The surface this nanobody covers is a helix lined with aspartates and lysines, together with the loops on either side, which expose leucine side chains and backbone groups. The target is a dinitrogenase iron-molybdenum cofactor biosynthesis protein from Bacillota.

Target sequence: MLIAVSAFGKNQDSEVNPRLGRCEYFVLYDTDTDKYSSIDNTGRFSQGAAGIATASLLSNQKVQVVITGNIGPNAYTALEAAGIEVFTGAKGTAQDVIKDYQKDLLSKANAPNVGPHGR

Starting nanobody: QVQLVESGGALVQPGGSLRLSCAASGFISNIILARWYRQAPGKEREWVAGMNYEKGKTSYEDSVKGRFTISRDDARNTVYLQMNSLKPEDTAVYYCNVINKSEYWGQGTQVTVSS

Predicted starting complex, target first:
Amino acid sequence: MLIAVSAFGKNQDSEVNPRLGRCEYFVLYDTDTDKYSSIDNTGRFSQGAAGIATASLLSNQKVQVVITGNIGPNAYTALEAAGIEVFTGAKGTAQDVIKDYQKDLLSKANAPNVGPHGR
Amino acid sequence: QVQLVESGGALVQPGGSLRLSCAASGFISNIILARWYRQAPGKEREWVAGMNYEKGKTSYEDSVKGRFTISRDDARNTVYLQMNSLKPEDTAVYYCNVINKSEYWGQGTQVTVSS
């Protein structure tokens, strides 16, 4: 299973970026191989559609779970349509929040928790 | 400014027990999560235990499950780690971590398990 964390940097010690659509990178963790990797979030450059572009990026990478601080309505709708589960309220490093997720200590998003543009 | 201070670290024999405390100096609103970490000399920081305040769920690293218990006392604004059946491999500096929209760390307390 492939888990993505919205992050400021490329590695497992990178801090969670609370803004899903505008984050610089996704730190990826493969639960089958116990391996970290990263991708650039090219969706962050999309004018007014970063959430949708980000959801498309994660779907193409075959991400099944995304962990972030906040999620807006456009990203939530797009990720739900792609069958990607979203967990919010995450803080710390990518490694920290992946452990929290695996231990069922994060809350699954059932609705957006911020308005458009992460506000 | 809220500060976290850990206490209760000591030297104990194998099989012994300790209770660590993590006290906040002031009010912290809307806590989401509390965590305990540990770091042994020459090793990376290790996640030990966590508690989700909304769900009331606690979880533990496999090596401490059944021996350690995370808990809280909201009246005292304190998080605890009860450590039973201590082993030499539990020797580390223990750190508490509390999360709301900000993240708070303590400075650590030393636990040493040795004959």
């Amino acid at each position: 299973m492939l888990i993505a964390v919205s992050a400021f940097g490329k590695n497992q010690d990178s801090e969670v970026n609370p803004r899903l659509g505008r984050c610089e990178y996704f730190v990826l963790y493969d639960t089958d191989t116990d391996k970290y990797s990263s991708i650039d979030n090219t969706g962050r450059f999309s004018q007014g559609a970063a959430g949708i572009a980000t959801a498309s990026l994660l779907s193409n990478q075959k991400v099944q779970v995304v962990i972030t601080g906040n999620i807006g309505p456009n990203a939530y709708t797009a990720l739900e349509a792609a069958g990607i589960e979203v967990f919010t309220g995450a803080k710390g490093t990518a490694q920290d929040v992946i452990k929290d997720y695996q231990k069922d200590l994060l809350s699954k998003a059932n609705a957006p928790n911020v308005g458009p543009h992460g506000r | 400014q809220v500060q976290l201070v850990e206490s209760g670290g000591a030297l104990v024999q194998p099989g012994g027990s300790l209770r660590l405390s993590c006290a906040a100096s002031g009010f912290i609103s809307n806590i989401i999560l509390a965590r305990w970490y540990r770091q042994a000399p020459g090793k990376e920081r290790e996640w030990v235990a966590g508690m989700n305040y909304e769900k009331g769920k606690t979880s533990y690293e496999d090596s401490v499950k059944g021996r350690f218990t995370i808990s809280r006392d909201d009246a005292r604004n304190t998080v605890y780690l009860q450590m039973n059946s201590l082993k030499p491999e539990d020797t580390a500096v223990y750190y508490c971590n509390v999360i709301n929209k900000s993240e708070y760390w303590g400075q650590g307390t030393q636990v040493t398990v040795s004959s």

All structures and outcomes here are predictions, with no affinity measurements behind them. Residues are numbered sequentially along each chain, not by an antibody scheme. Each candidate is made from, and compared with, the best design so far, called the template.

## Candidate 1: Threonine in CDR1

Q: What does Ile32Thr do to the starting design?

A: The edit is predicted to be harmless but no help, so the template stays. Binder Ile32 only grazes target Gly89, and the smaller, polar threonine finds no steady partner. There is apparently little to lose.

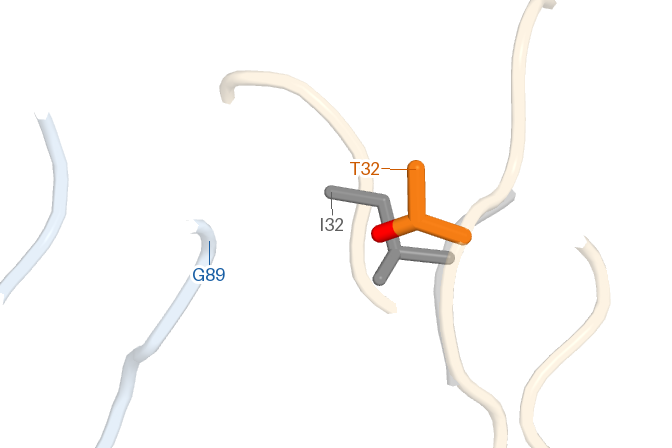
Ile32Thr beside target Gly89, with the old side chain gray, the new one orange and the target blue. These views use one predicted model apiece and draw its polar contacts as dashes; the description keeps to bonds found in a majority of the models.

## Candidate 2: Serine in CDR1

Q: How does Leu33Ser fare next door?

A: Predicted binding is far weaker. Binder Leu33 rests against target Leu105, whereas the serine version cannot be placed reliably. A small hydroxyl side chain is probably a poor substitute in this hydrophobic contact.

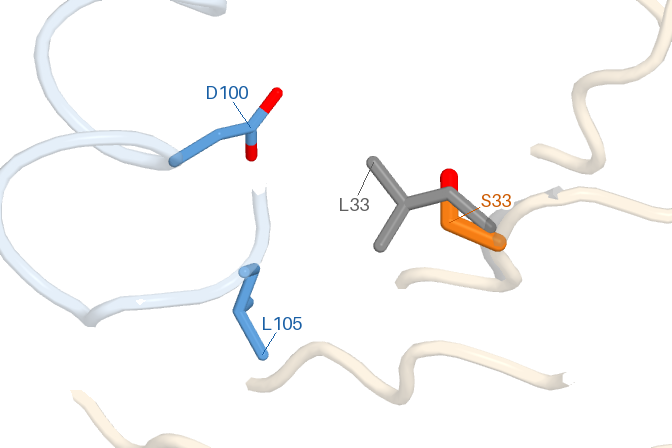
Leu33Ser laid onto the template's pose, with target Asp100 and Leu105.

## Candidate 3: Exchanging basic residues

Q: What comes of Arg35Lys+Lys57Arg?

A: The pair is disfavored by the calculation. Binder Arg35 forms a salt bridge with target Asp100 and a hydrogen bond to the backbone of target Lys91; lysine gives up both and engages target Leu105. In CDR2, Arg57 keeps the salt bridge to target Asp104 but trades packing on target Leu105 for Lys103.

The binder shifts, and its Tyr37 and Trp47 lose target Asp96 and Lys99, respectively. Losing the Arg35 contacts may be the cause, but the edits are not tested separately.

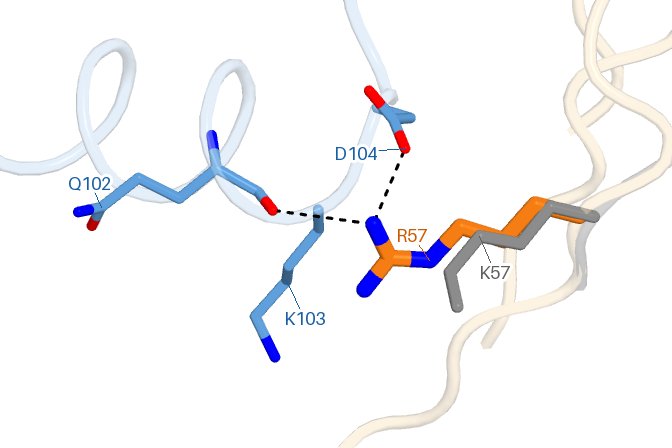
Lys57Arg with target Gln102, Lys103 and Asp104, the old binder laid onto the new pose.

## Candidate 4: A ring at position 35

Q: What is the effect of Arg35Tyr?

A: Predicted affinity falls sharply, and no dependable binding mode emerges. Tyrosine cannot replace arginine's salt bridge to target Asp100, and its rigid ring may fit poorly where a flexible chain reaches the backbone of target Lys91.

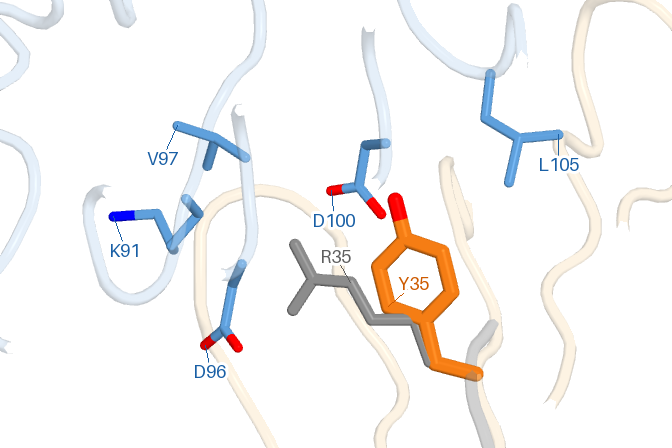
Arg35Tyr laid onto the template's pose, with target Lys91, Asp96, Val97, Asp100 and Leu105.

## Candidate 5: Lysine in CDR3

Q: How does the binder respond to Asn100Lys?

A: It is predicted to bind much more weakly, and its placement becomes uncertain. Binder Asn100 hardly meets target Lys91, so direct contacts do not explain the drop. The asparagine may support the loop's shape, or the added charge may repel that lysine.

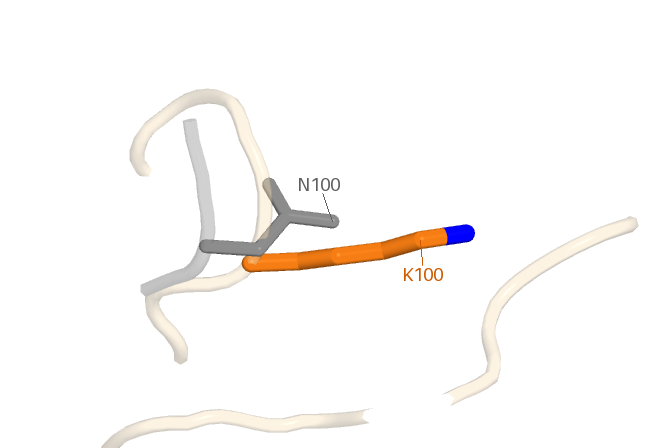
Asn100Lys laid onto the template's pose, with no target residue near enough to draw.

## Candidate 6: An amide at position 35

Q: Where does Arg35Gln lead?

A: The calculation strongly disfavors it and settles on no clear pose. Glutamine can donate hydrogen bonds, but it is neutral and shorter than arginine, so it probably cannot link target Asp100 with the backbone of target Lys91.

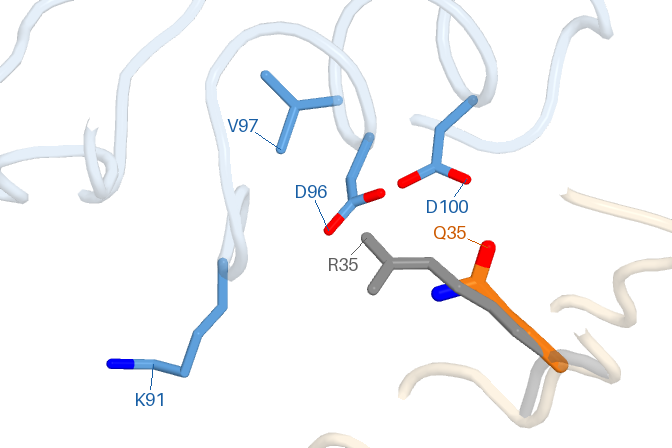
Arg35Gln laid onto the template's pose, with target Lys91, Asp96, Val97 and Asp100.

## Candidate 7: Two CDR3 neighbors

Q: What happens with Lys101Ala+Ser102Asp?

A: Predicted affinity rises, and this becomes the template. Binder residue 101 keeps its hydrogen bond to target Lys91, made through its own backbone, while residue 102 still only brushes that lysine. Elsewhere, binder Leu33 gains contact with target Asp100, binder Trp47 loses its hydrogen bond to it, and binder Trp47 and Lys57 leave target Leu105.

A more negative loop plausibly suits the positive target Lys91, though no new salt bridge appears and neither edit can be credited alone.

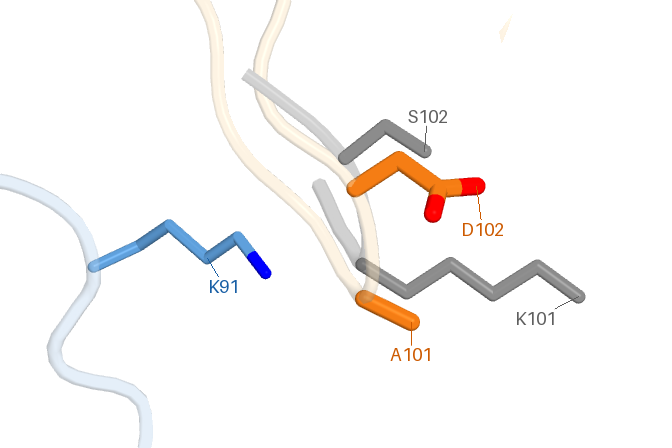
Lys101Ala+Ser102Asp beside target Lys91.

## Candidate 8: Threonine and tyrosine in CDR2

Q: How does Asn52Thr+Ser59Tyr compare?

A: Predicted binding is much weaker, with no trustworthy pose. In the template, binder Asn52 and Ser59 hydrogen-bond to the target backbone at Leu105 and Lys103, respectively, and both lie against that leucine. Threonine may fall short or tyrosine may crowd the site; either could be responsible.

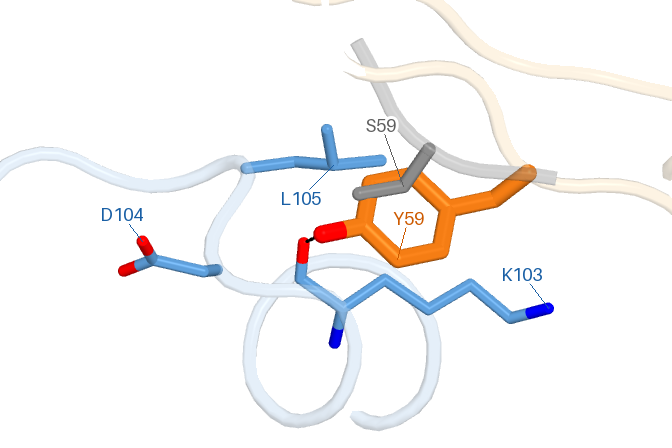
Ser59Tyr with target Lys103, Asp104 and Leu105.

## Candidate 9: Leucine and aspartate in CDR2

Q: What about Gly50Leu+Asn52Asp?

A: The pair is predicted to be very harmful, leaving the binder's position unresolved. Binder Gly50 lightly touches target Leu105, and there may be no room for a side chain. Aspartate at 52 lacks the amide donor that probably bonds to the same residue's backbone, and it adds negative charge near target Asp104. These effects cannot be separated.

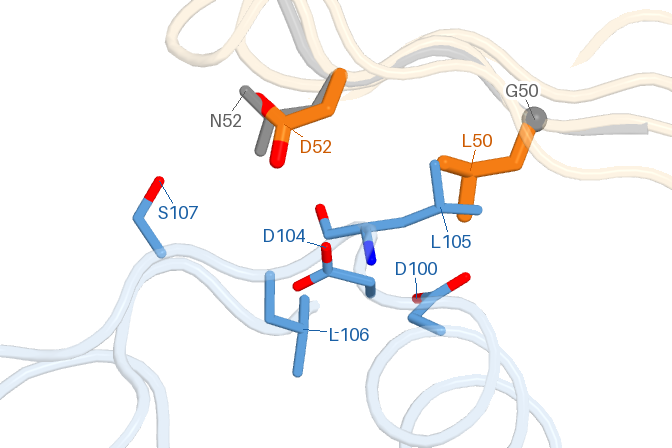
Gly50Leu+Asn52Asp laid onto the template's pose, with target Asp100, Asp104, Leu105, Leu106 and Ser107.

## Candidate 10: A longer acid

Q: Does Asp102Glu make a difference?

A: Predicted affinity is essentially unchanged, and the template keeps Asp102. Either acid only skims target Lys91, suggesting that length matters little here. Binder Arg45 gains a salt bridge to target Asp96 without evident benefit.

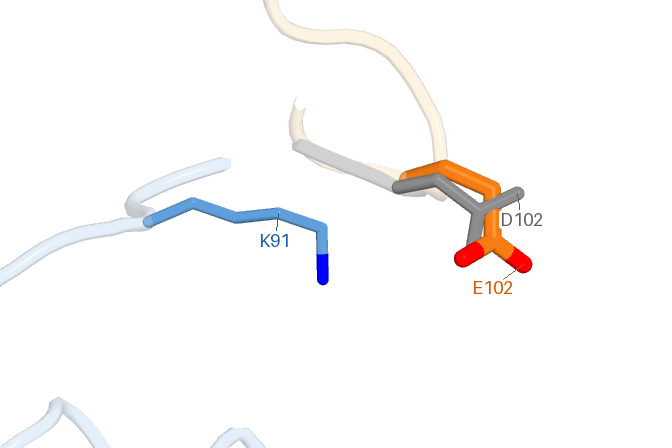
Asp102Glu beside target Lys91.

## Candidate 11: An isomer in CDR3

Q: What follows from Ile99Leu?

A: This candidate is predicted to bind more weakly. Both side chains lean on target Lys91, and binder Arg45 gains a salt bridge to target Asp96, so the contacts offer no clear reason. Isoleucine's branching near the backbone may fit more snugly or steady the strand.

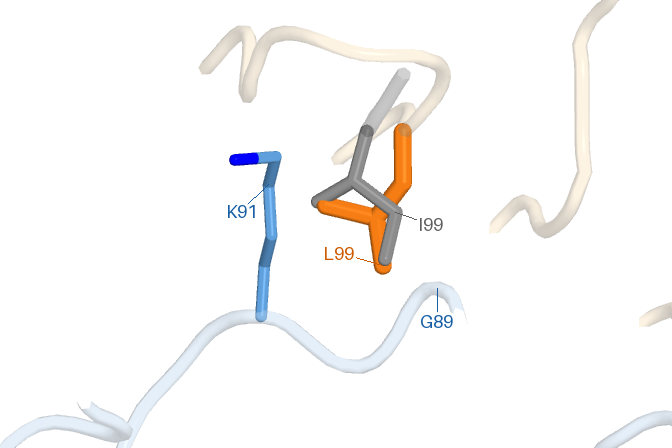
Ile99Leu with target Gly89 and Lys91.

## Candidate 12: Valine in CDR1

Q: How is Leu33Val received?

A: It is heavily disfavored by the calculation. The template's Leu33 touches target Asp100 and Leu105, while valine yields no convincing complex. Together with the serine result, this suggests that leucine's reach or shape matters, and that being hydrophobic is not enough.

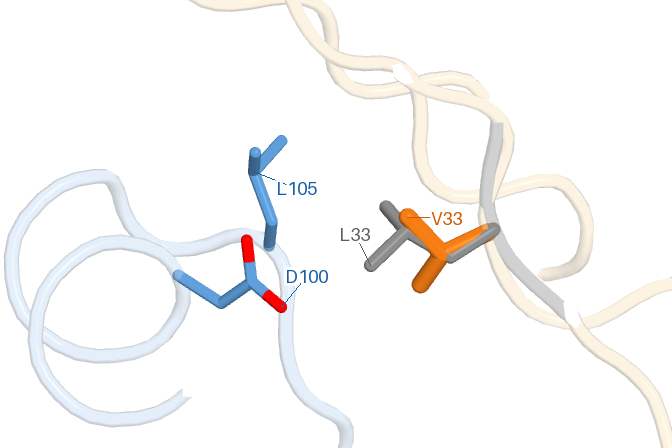
Leu33Val with target Asp100 and Leu105.

## Candidate 13: From acid to amide

Q: What does Glu103Gln change?

A: Predicted binding is stronger, and the edit joins the template. Binder Glu103 lies against target Lys91 but also near the like charge of target Glu15. Glutamine preserves the packing with almost the same shape, and its neutrality probably relieves the repulsion.

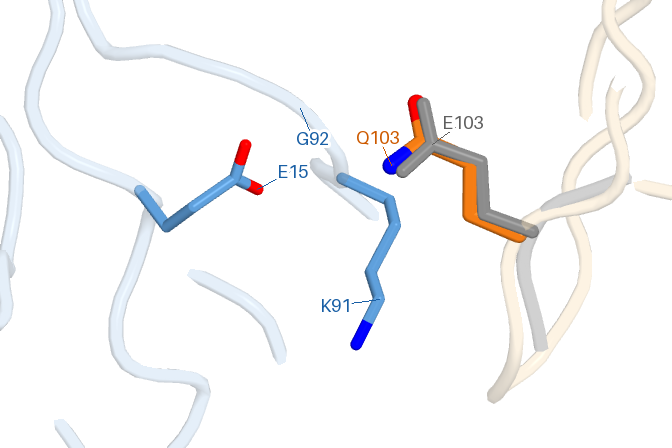
Glu103Gln with target Glu15, Lys91 and Gly92.

## Candidate 14: Methionine in CDR2

Q: How does Ser59Met turn out?

A: Predicted affinity falls steeply. Methionine still touches target Lys103 and Leu105, but serine's hydrogen bond to the backbone of that lysine disappears. A salt bridge gained between binder Lys57 and target Asp104 does not compensate. The site seems to suit a small hydroxyl side chain, consistent with the earlier pair containing Ser59Tyr.

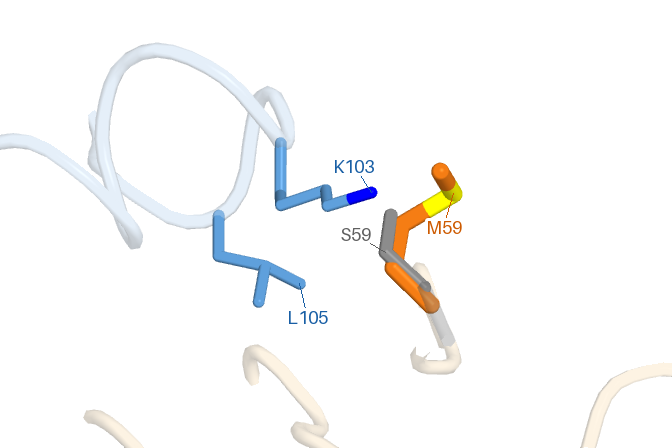
Ser59Met with target Lys103 and Leu105.

## Candidate 15: A ring at position 32

Q: What results from Ile32Tyr?

A: The candidate is predicted to bind more tightly and becomes the template. Where isoleucine scarcely reaches target Gly89, tyrosine lies across target Gly89, Leu106 and Ser107 and hydrogen-bonds to the target backbone at Thr88 and Ser107. Its ring apparently carries a hydroxyl to partners that threonine cannot reach. Meanwhile, binder Trp47 regains target Leu105, and binder Leu33 loses its packing against target Asp100 and Leu105.

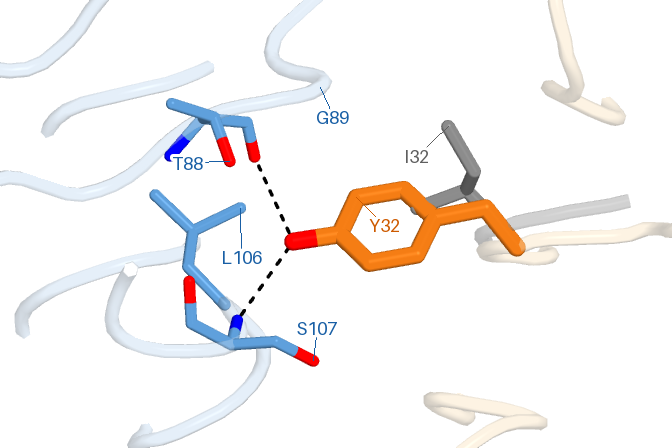
Ile32Tyr with target Thr88, Gly89, Leu106 and Ser107.

## Candidate 16: An acid at position 35

Q: What does Arg35Asp do?

A: It is predicted to be severely harmful, and no reliable pose remains. Aspartate is probably too short for arginine's bond to the backbone of target Lys91, and it would face target Asp100 with a like charge. The template keeps Arg35.

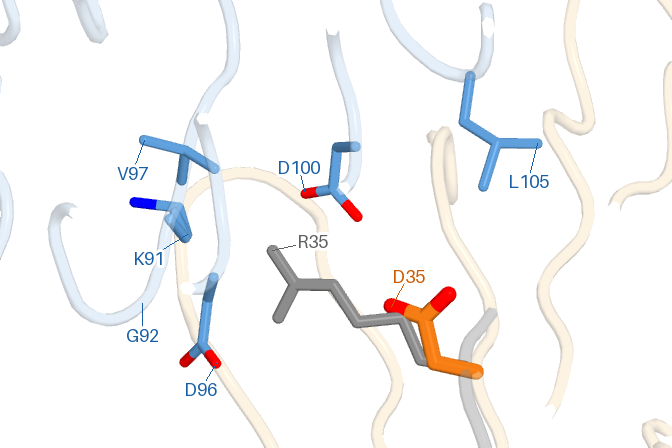
Arg35Asp laid onto the template's pose, with target Lys91, Gly92, Asp96, Val97, Asp100 and Leu105.

## What this target wants

The best design carries Ile32Tyr+Lys101Ala+Ser102Asp+Glu103Gln. Its predicted binding is far stronger than the starting design's, and its interface is modelled with confidence.

Final nanobody: QVQLVESGGALVQPGGSLRLSCAASGFISNIYLARWYRQAPGKEREWVAGMNYEKGKTSYEDSVKGRFTISRDDARNTVYLQMNSLKPEDTAVYYCNVINADQYWGQGTQVTVSS

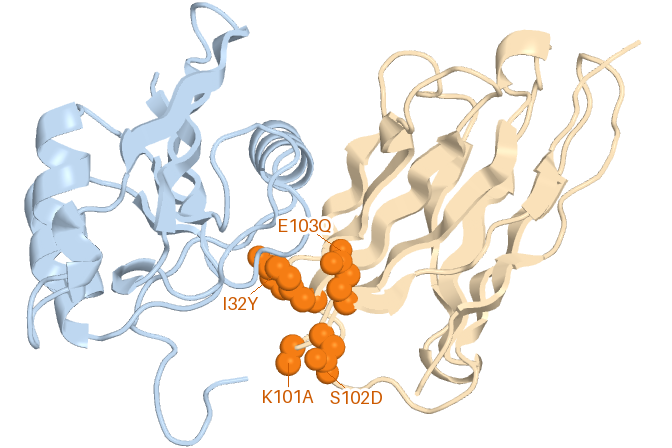
The final complex, with the target pale blue, the binder pale orange and side chains that differ from the start as orange spheres.

The predictions favor side chains that reach the target's exposed backbone. In the binder's CDR1, that means tyrosine at 32 and arginine at 35, which also pairs with target Asp100. In CDR2, it means the compact, polar Asn52 and Ser59 around target Leu105. Binder Tyr37 and Trp47 add aromatic packing, while binder Lys55, Glu61 and Asp62 pair with target Asp104, Lys99 and Lys103, respectively, though no edit tests these supporting residues.

Around target Lys91, the calculation prefers a CDR3 with Ile99, Asn100, alanine at 101 combined with an acid at 102, and a neutral Gln103 near target Glu15. Charge is thus best matched to each position's neighbors.

The predictions argue against replacing binder Arg35, enlarging Ser59, putting lysine at 100 or making either paired edit involving Asn52. They also disfavor shortening binder Leu33, although that is tested only before Tyr32 arrives and the leucine's packing is lost.